# Nanobody variants against the endoribonuclease ToxN

The target is the endoribonuclease ToxN from Pectobacterium atrosepticum.

Target sequence: MKFYTISSKYIEYLKEFDDKVPNSEDPTYQNPKAFIGIVLEIQGHKYLAPLTSPKKWHNNVKESSLSCFKLHENGVPENQLGLINLKFMIPIIEAEVSLLDLGNMPNTPYKRMLYKQLQFIRANSDKIASKSDTLRNLVLQGKMQGTCNFSLLEEKYRDFGKEAEDTEEGE

Starting nanobody, numbered sequentially rather than by an antibody scheme: QLQLVESGGGLVQAGGSLRLSCTASGSTIFMGWFRQGPGKEREFVAYILGSGGTTYYADSVKGRFTISRDNAKNTLYLQMNSLKSEDTAVYYCAAQAASNGNSVVWGKGTRVTVSS

Folding the sequences together gives this model.
């Protein structure tokens, strides 16, 4: 698994259909202008699941929650590193995502935190994928509230950028 | 192309204060300050994430330096208080561009000299 950024234009397109899609400038995300996250594959769709910075209220989030996956340093559970916000995961188009190359970042505490987050994510990738799939299934069954509308976004996301080229179908 | 322009360096007595500024010509993901003292490698000083204002500091400056950002002016500040001779360095602004490739850009630097 790797970290990716996603284009603001694509985020704004998805927000036309679903106001639960986070704003590209949401301060709870580590890269508010570029929306940082990990890519998961769920039922033939690639999703970006957003990464958040550590917040005090994260301490109250249960490990069993399907809405997110909590992160800590490997072997150091007291060092909380934020979470993956699964309730706001969105389907993606590969052309609209870019690799966040950690090797090119300056040597900072932020870069070191990202490496620690990524190490934990890689060690738990099966758990993250399983939780994400379960969440999507429950949302599609109408058993979960407060998430993105996965079914509507899955219906619409591949249409990004096609409006001007698809006149024959529009008649 | 993202460009960074630093200002505010100068000569100051130990115990004094200076405020550094860095203006960015475009959108940035993160902005921060680094410094290089005489005969030393460039080291991290402070940085600030996005519009959310989360800040990080090197242990050597914690409690004495404050980083802040004016989003309207696209300008990063470093307020340096209780300056010590070991703070003498060229201070560099760095930013990660929000554009293609998420590249890191460095300013030319501004010199800070702390005299006894």
């Amino acid at each position: 698994m790797k970290f990716y950024t996603i284009s603001s234009k694509y985020i704004e397109y998805l927000k036309e259909f679903d106001d639960k899609v986070p704003n590209s400038e949401d301060p709870t995300y580590q890269n508010p202008k570029a929306f940082i996250g990990i890519v998961l594959e769920i039922q033939g769709h690639k999703y970006l699941a957003p990464l958040t910075s550590p917040k005090k209220w994260h301490n109250n989030v249960k490990e069993s929650s399907l809405s997110c996956f909590k992160l800590h340093e490997n072997g150091v559970p007291e060092n909380q590193l934020g979470l993956i916000n699964l309730k706001f995961m969105i389907p993606i188009i590969e052309a609209e995502v870019s690799l966040l190359d950690l090797g090119n970042m300056p040597n900072t505490p932020y870069k070191r935190m990202l490496y620690k987050q990524l190490q934990f994510i890689r060690a738990n990738s099966d758990k993250i994928a399983s939780k994400s799939d379960t969440l999507r299934n429950l949302v599609l069954q109408g058993k979960m509230q407060g998430t993105c509308n996965f079914s509507l976004l899955e219906e619409k996301y591949r249409d990004f950028g096609k409006e001007a080229e698809d006149t024959e179908e529009g008649e | 192309q993202l460009q960074l322009v630093e200002s505010g360096g100068g000569l100051v007595q130990a115990g004094g204060s200076l405020r550094l500024s860095c203006t960015a010509s475009g959108s940035t993901i993160f902005m921060g300050w680094f410094r290089q003292g005489p005969g030393k490698e460039r080291e991290f000083v402070a940085y600030i994430l996005g519009s959310g204002g989360t800040t990080y500091y090197a242990d050597s400056v914690k409690g004495r330096f404050t980083i802040s950002r004016d989003n309207a002016k696209n300008t990063l500040y470093l307020q340096m208080n209780s300056l010590k001779s070991e703070d003498t360095a060229v201070y560099y602004c760095a930013a990660q561009a929000a554009s293609n490739g998420n590249s890191v850009v460095w300013g030319k630097g501004t010199r800070v000299t702390v005299s006894s």

Every effect described here rests on a score given to a predicted interface, so structures and outcomes alike are computed, not measured.

## The CDR1 loop

The first candidate carries p.Phe30His, and predicted affinity rises. The starting nanobody cannot be placed reliably on ToxN, whereas this variant settles into a pose in which its His30 lies against target Tyr110 and hydrogen bonds to it. Histidine keeps a flat ring while adding polar nitrogens that phenylalanine lacks, which plausibly suits a tyrosine partner. This becomes the best design so far.

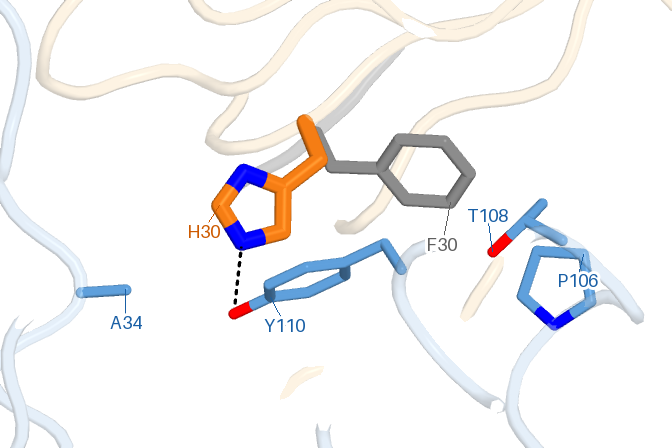
The p.Phe30His site, with the old side chain in gray, the new one in orange, and target Ala34, Pro106, Thr108 and Tyr110 in blue. Only one of the repeated predictions is pictured each time, with dashes for its possible hydrogen bonds; the text goes by what most predictions agree on, which may be fewer bonds.

Adding p.Ile29Leu leaves predicted affinity about where it was. Binder Ile29 rests on target Ala34, while the leucine only grazes target Asn31. The pose shifts, and binder Ser27 and Thr28 pick up hydrogen bonds to the target's Gln30 backbone and Asn31, respectively. These gains may simply offset the lost packing, and the change is not kept.

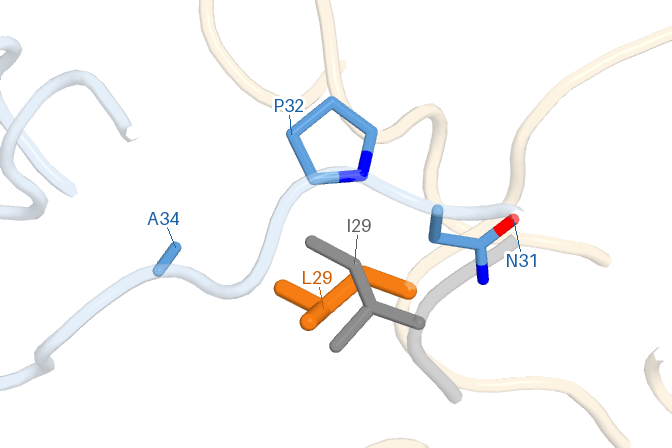
The p.Ile29Leu change beside target Asn31, Pro32 and Ala34.

## The CDR2 loop

With p.Leu49Pro, the candidate is far inferior by the score. Binder Leu49 sits against target Tyr110, and with proline in its place no dependable pose emerges. Proline has less nonpolar reach, restricts the backbone and lacks an amide hydrogen, so it may both remove the tyrosine contact and distort the start of the loop. Leucine stays.

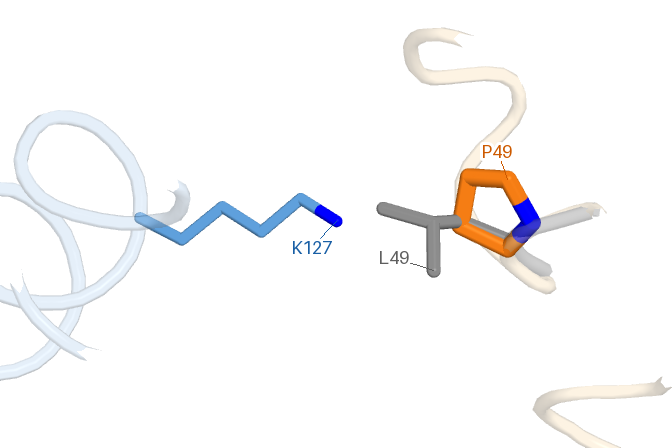
The p.Leu49Pro change and target Lys127, with the previous binder laid onto the new pose.

The next candidate, p.Ser51His, is probably inferior by the score. Binder Ser51 makes only glancing contact with target Asp26. The histidine leans on target Tyr29 and bonds to it through its own backbone, while the pose shifts to bring binder Ile29 and His30 against target Pro32. The larger ring may force a less favorable fit, although the added contacts do not themselves explain a loss. The change is set aside.

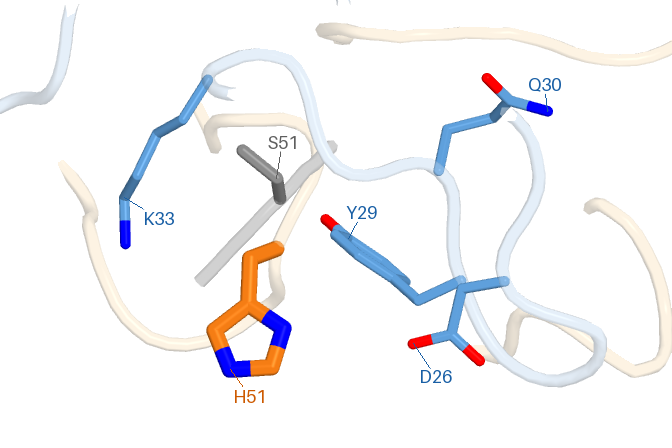
The p.Ser51His change among target Asp26, Tyr29, Gln30 and Lys33.

## CDR3 and the target's strands

On introducing p.Gly101Thr, predicted affinity rises sharply. The binder's glycine has no consistent partner, but threonine packs against Thr5 in a target strand. Next door, binder Asn102 gains a hydrogen bond to the backbone of target Leu99 and contact with target Asp101. Binder Asn71 also bonds to the backbone of target Tyr29, while binder Tyr47 leaves target Pro106. A branched residue in place of flexible glycine may steady CDR3 as well as add surface. The best design so far now carries His30 and Thr101.

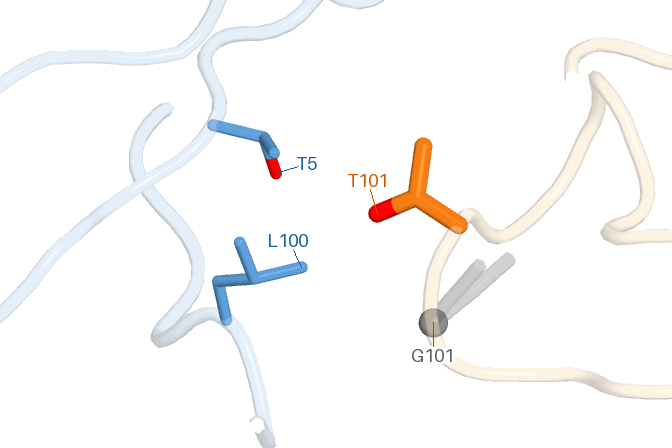
The p.Gly101Thr change near target Thr5 and Leu100, with the previous binder superimposed on the new pose.

Built on that design, p.Ala98Leu makes predicted affinity fall. Binder Ala98 touches target Pro32, whereas leucine reaches target Thr5 and Ala34 and forms a backbone hydrogen bond to the threonine. Other contacts are rearranged: binder Ser51 and Asn71 engage target Pro32, but binder His30 and Phe34 lose their packing against target Tyr110 and Thr108. The extra bulk seems to cost more elsewhere than it gains locally, and alanine is retained.

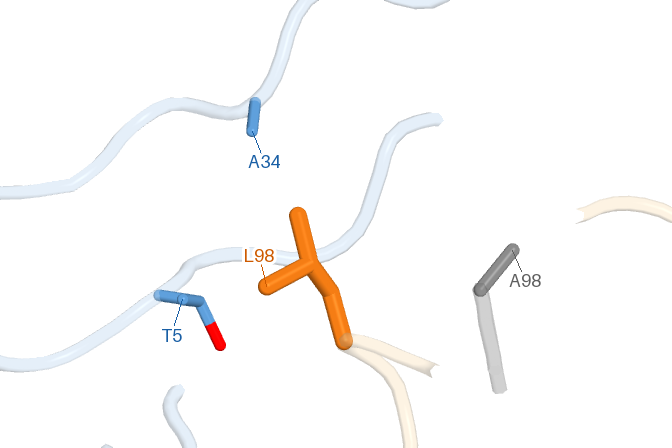
The p.Ala98Leu change with target Thr5 and Ala34, the previous binder overlaid on the new pose.

The p.Asn102Arg candidate is far inferior by the score. Binder Asn102 hydrogen bonds to the target backbone at Leu99 and Asp101, packs against that aspartate, and uses its own backbone to bond with target Asn104. With arginine, the complex has no reliable arrangement. A positive charge might look attractive near an aspartate, but bonds to a backbone demand precise distances, which a short amide probably meets much better. Asparagine remains.

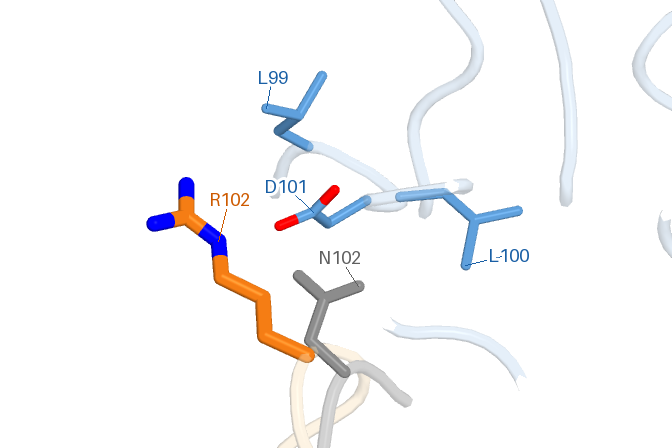
The p.Asn102Arg change alongside target Leu99, Leu100 and Asp101.

## Packing around target Ala34 and Tyr110

When p.Ile29Leu is tested with binder Thr101 present, it is about level with the best design so far. Here both isomers rest on target Ala34. Binder Gln96 gains packing against target Met105 and Pro106, while binder Phe34 loses target Thr108, among other exchanges. Either aliphatic shape appears adequate at this position, and isoleucine is left in place.

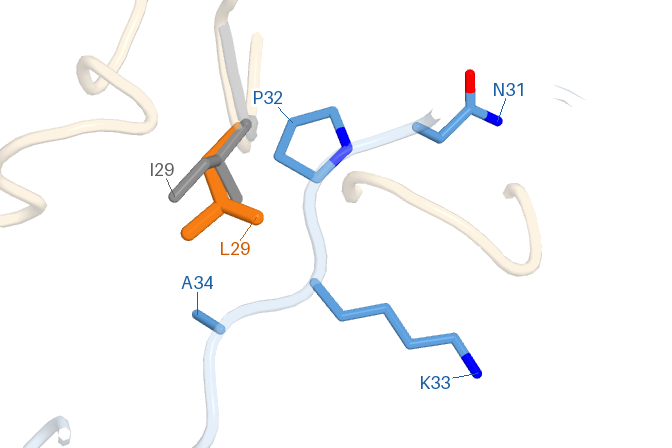
The p.Ile29Leu change next to target Asn31, Pro32, Lys33 and Ala34.

With p.Tyr56Trp, predicted affinity falls steeply. Binder Tyr56 lies against the target's helical residues Pro109 and Tyr110. Tryptophan keeps both and extends to target Met113, but the pose shifts, and binder Asn102 loses its packing against target Asp101 and its backbone bond to target Asn104. Making room for the larger ring may pull CDR3 out of position, a cost that new contacts with target Pro32 apparently do not repay. Tyrosine is kept.

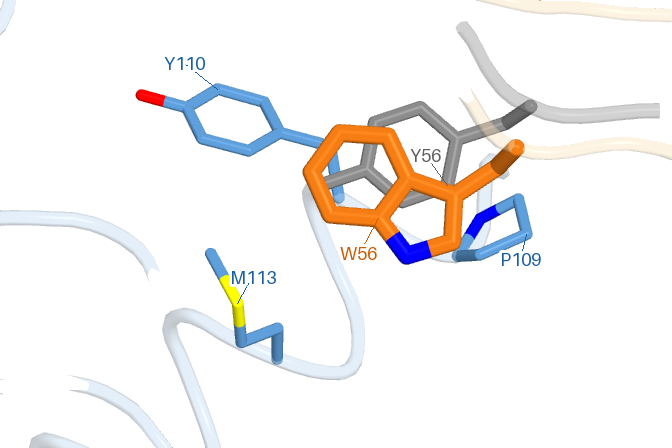
The p.Tyr56Trp change facing target Pro109, Tyr110 and Met113.

## CDR3 beside target Met105 and Pro106

The change p.Gln96Ile has no clear effect on predicted affinity. The binder's glutamine only brushes target Met105, and isoleucine is just as loosely associated with target Pro106. Binder Gly50 and Arg69 gain hydrogen bonds to target Asn31, while binder Asn102 stops packing against target Asp101. A more hydrophobic side chain presumably offers little when so little of it meets the target. The change is not carried forward.

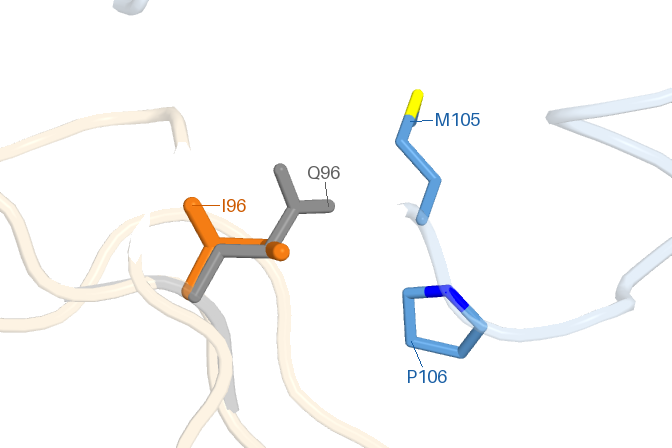
The p.Gln96Ile change near target Met105 and Pro106.

For p.Val104Trp, predicted affinity is essentially unchanged. Binder Val104 already contacts target Pro106. Tryptophan covers both that proline and target Met105, and binder Trp106 also comes against the proline. The site seems to have room for a large nonpolar group, though the contacts do not show why the wider coverage brings no benefit. Valine stays.

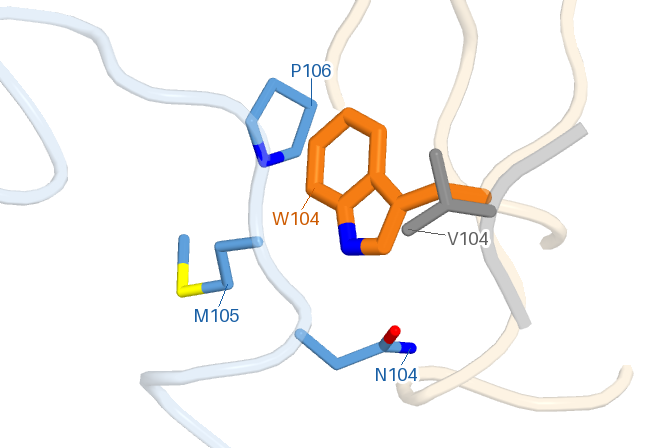
The p.Val104Trp change with target Asn104, Met105 and Pro106.

## CDR2 between target Asp26 and Tyr110

The candidate with p.Gly52Ile is far inferior by the score. The backbone of binder Gly52 hydrogen bonds to target Asp26, whereas isoleucine finds no lasting partner. Binder His30 and Tyr47 both lose their packing against target Tyr110, although some new contacts form elsewhere. Glycine can adopt backbone angles that are difficult for a branched residue, so the loop may need it to hold its shape. The change is dropped.

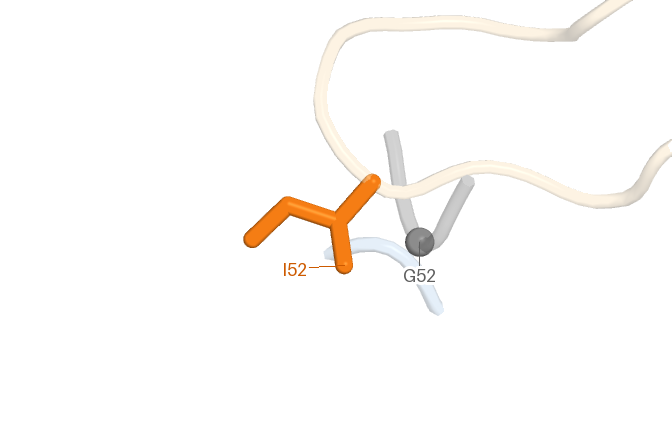
The p.Gly52Ile change, with the previous binder laid onto the new pose and no target residue near enough to draw.

Applied to the design containing Thr101, p.Leu49Pro makes predicted affinity fall a long way. As before, leucine's contact with target Tyr110 gives way to a complex that cannot be modelled with confidence. The altered CDR3 evidently cannot make up for proline here, and the binder keeps Leu49.

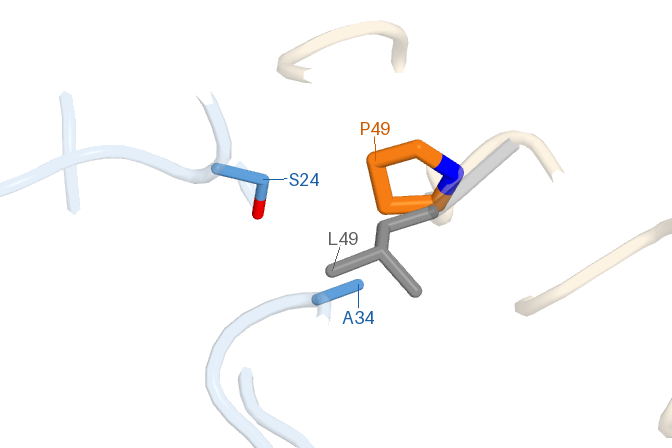
The p.Leu49Pro change with target Ser24 and Ala34, the previous binder superimposed on the new pose.

With p.Ser51Gly, predicted affinity rises slightly. In the best design so far, binder Ser51 hydrogen bonds to target Asp26. Glycine instead uses its backbone to bond with target Asn31 and with the backbone of target Pro32. Binder Gln96 gains packing against target Pro106, but binder His30 and Tyr47 lose theirs against target Tyr110, and binder Asn71 releases the backbone of target Tyr29. Removing the side chain may let the main chain fit more closely, which would agree with the probable penalty for histidine, while the lost contacts may keep the gain small. Gly51 is carried forward with His30 and Thr101.

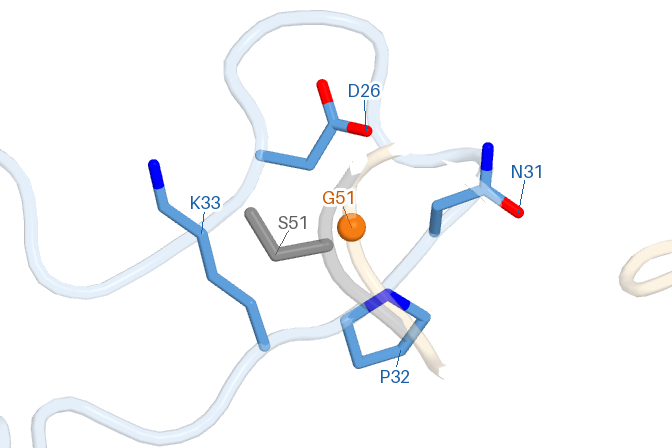
The p.Ser51Gly change among target Asp26, Asn31, Pro32 and Lys33.

## The flanks of CDR3

In the Gly51 background, p.Ala98Leu is inferior by the score. Binder Ala98 now has no persistent target contact, and leucine reaches target Glu25 and Pro27. Binder His30 returns to target Tyr110, but binder Phe34, Gln96 and Asn102 lose their packing against target Thr108, Pro106 and Asp101, respectively. Leucine thus finds different partners in the two backgrounds and fares poorly in both, suggesting that its bulk disturbs the wider interface. Alanine is retained.

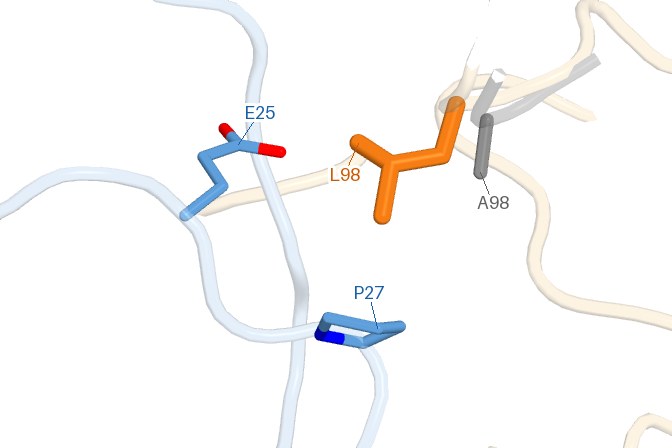
The p.Ala98Leu change beside target Glu25 and Pro27.

After p.Val104Thr, predicted affinity falls. Both side chains touch target Pro106, but binder Gln96 loses that proline, binder Phe34 leaves target Thr108, and binder Asn102 loses its backbone bond to target Asn104. Binder His30 and Arg69 gain contacts with target Tyr110 and Asn31. Threonine resembles valine with a hydroxyl replacing a methyl group, so, given that tryptophan is tolerated, nonpolar character probably matters more here than size. The change is not adopted.

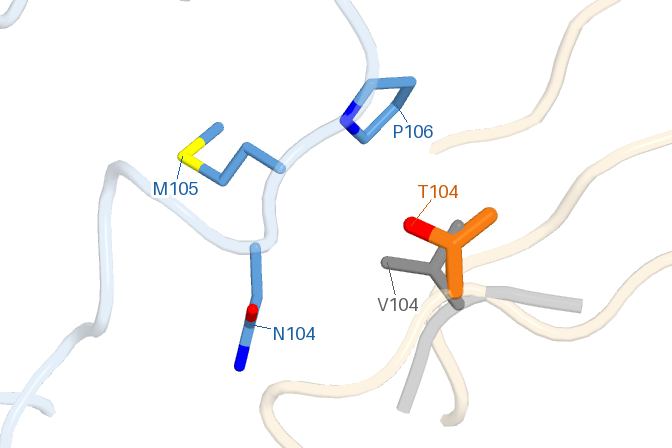
The p.Val104Thr change near target Asn104, Met105 and Pro106.

## The whole interface

The best design overall combines p.Phe30His, p.Ser51Gly and p.Gly101Thr. It is far superior to the starting nanobody by the score, and its interface is predicted with moderate confidence.

Final sequence: QLQLVESGGGLVQAGGSLRLSCTASGSTIHMGWFRQGPGKEREFVAYILGGGGTTYYADSVKGRFTISRDNAKNTLYLQMNSLKSEDTAVYYCAAQAASNTNSVVWGKGTRVTVSS

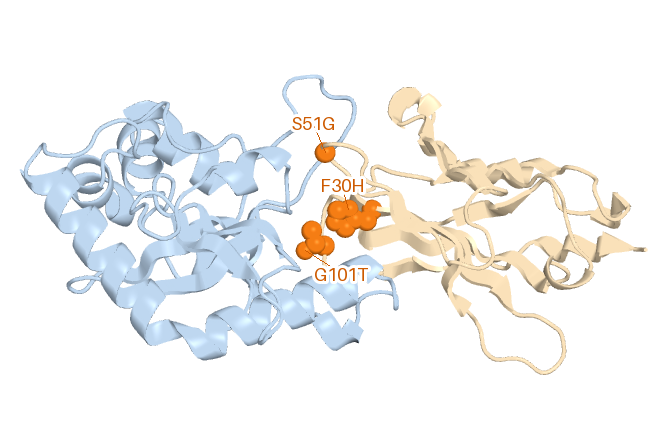
The whole final complex, with the target in pale blue, the binder in pale orange, and side chains that differ from the start as orange spheres.

The predictions favor a binder that covers the target's Pro106 to Tyr110 stretch with aromatic and aliphatic side chains. Binder Phe34, Phe44 and Tyr47 gather around target Thr108, binder Leu49 and Tyr56 meet target Tyr110, and binder Gln96 and Val104 lie against target Pro106. Binder position 104 does best with a nonpolar residue, while position 96 accepts glutamine or isoleucine. Histidine is preferred to phenylalanine at binder position 30, although its early contact with target Tyr110 does not persist in the final model.

Beyond that patch, the predictions favor small residues suited to hydrogen bonds involving the backbone. In CDR3, these are Thr101, which ends up against target Leu100, and Asn102, which bonds to target Leu99, Asp101 and Asn104. In CDR2, they are Gly52 and, by a slight margin, Gly51, which joins binder Asn71 in bonding to target Asn31. Isoleucine or leucine at binder position 29 serves to cover target Ala34.

The binder changes to avoid, by these predictions, are proline at 49, isoleucine at 52, tryptophan at 56, leucine at 98, arginine at 102, threonine at 104 and probably histidine at 51. A larger side chain often touches more of ToxN without raising predicted affinity, so any new contact is best weighed against what the rest of the interface gives up.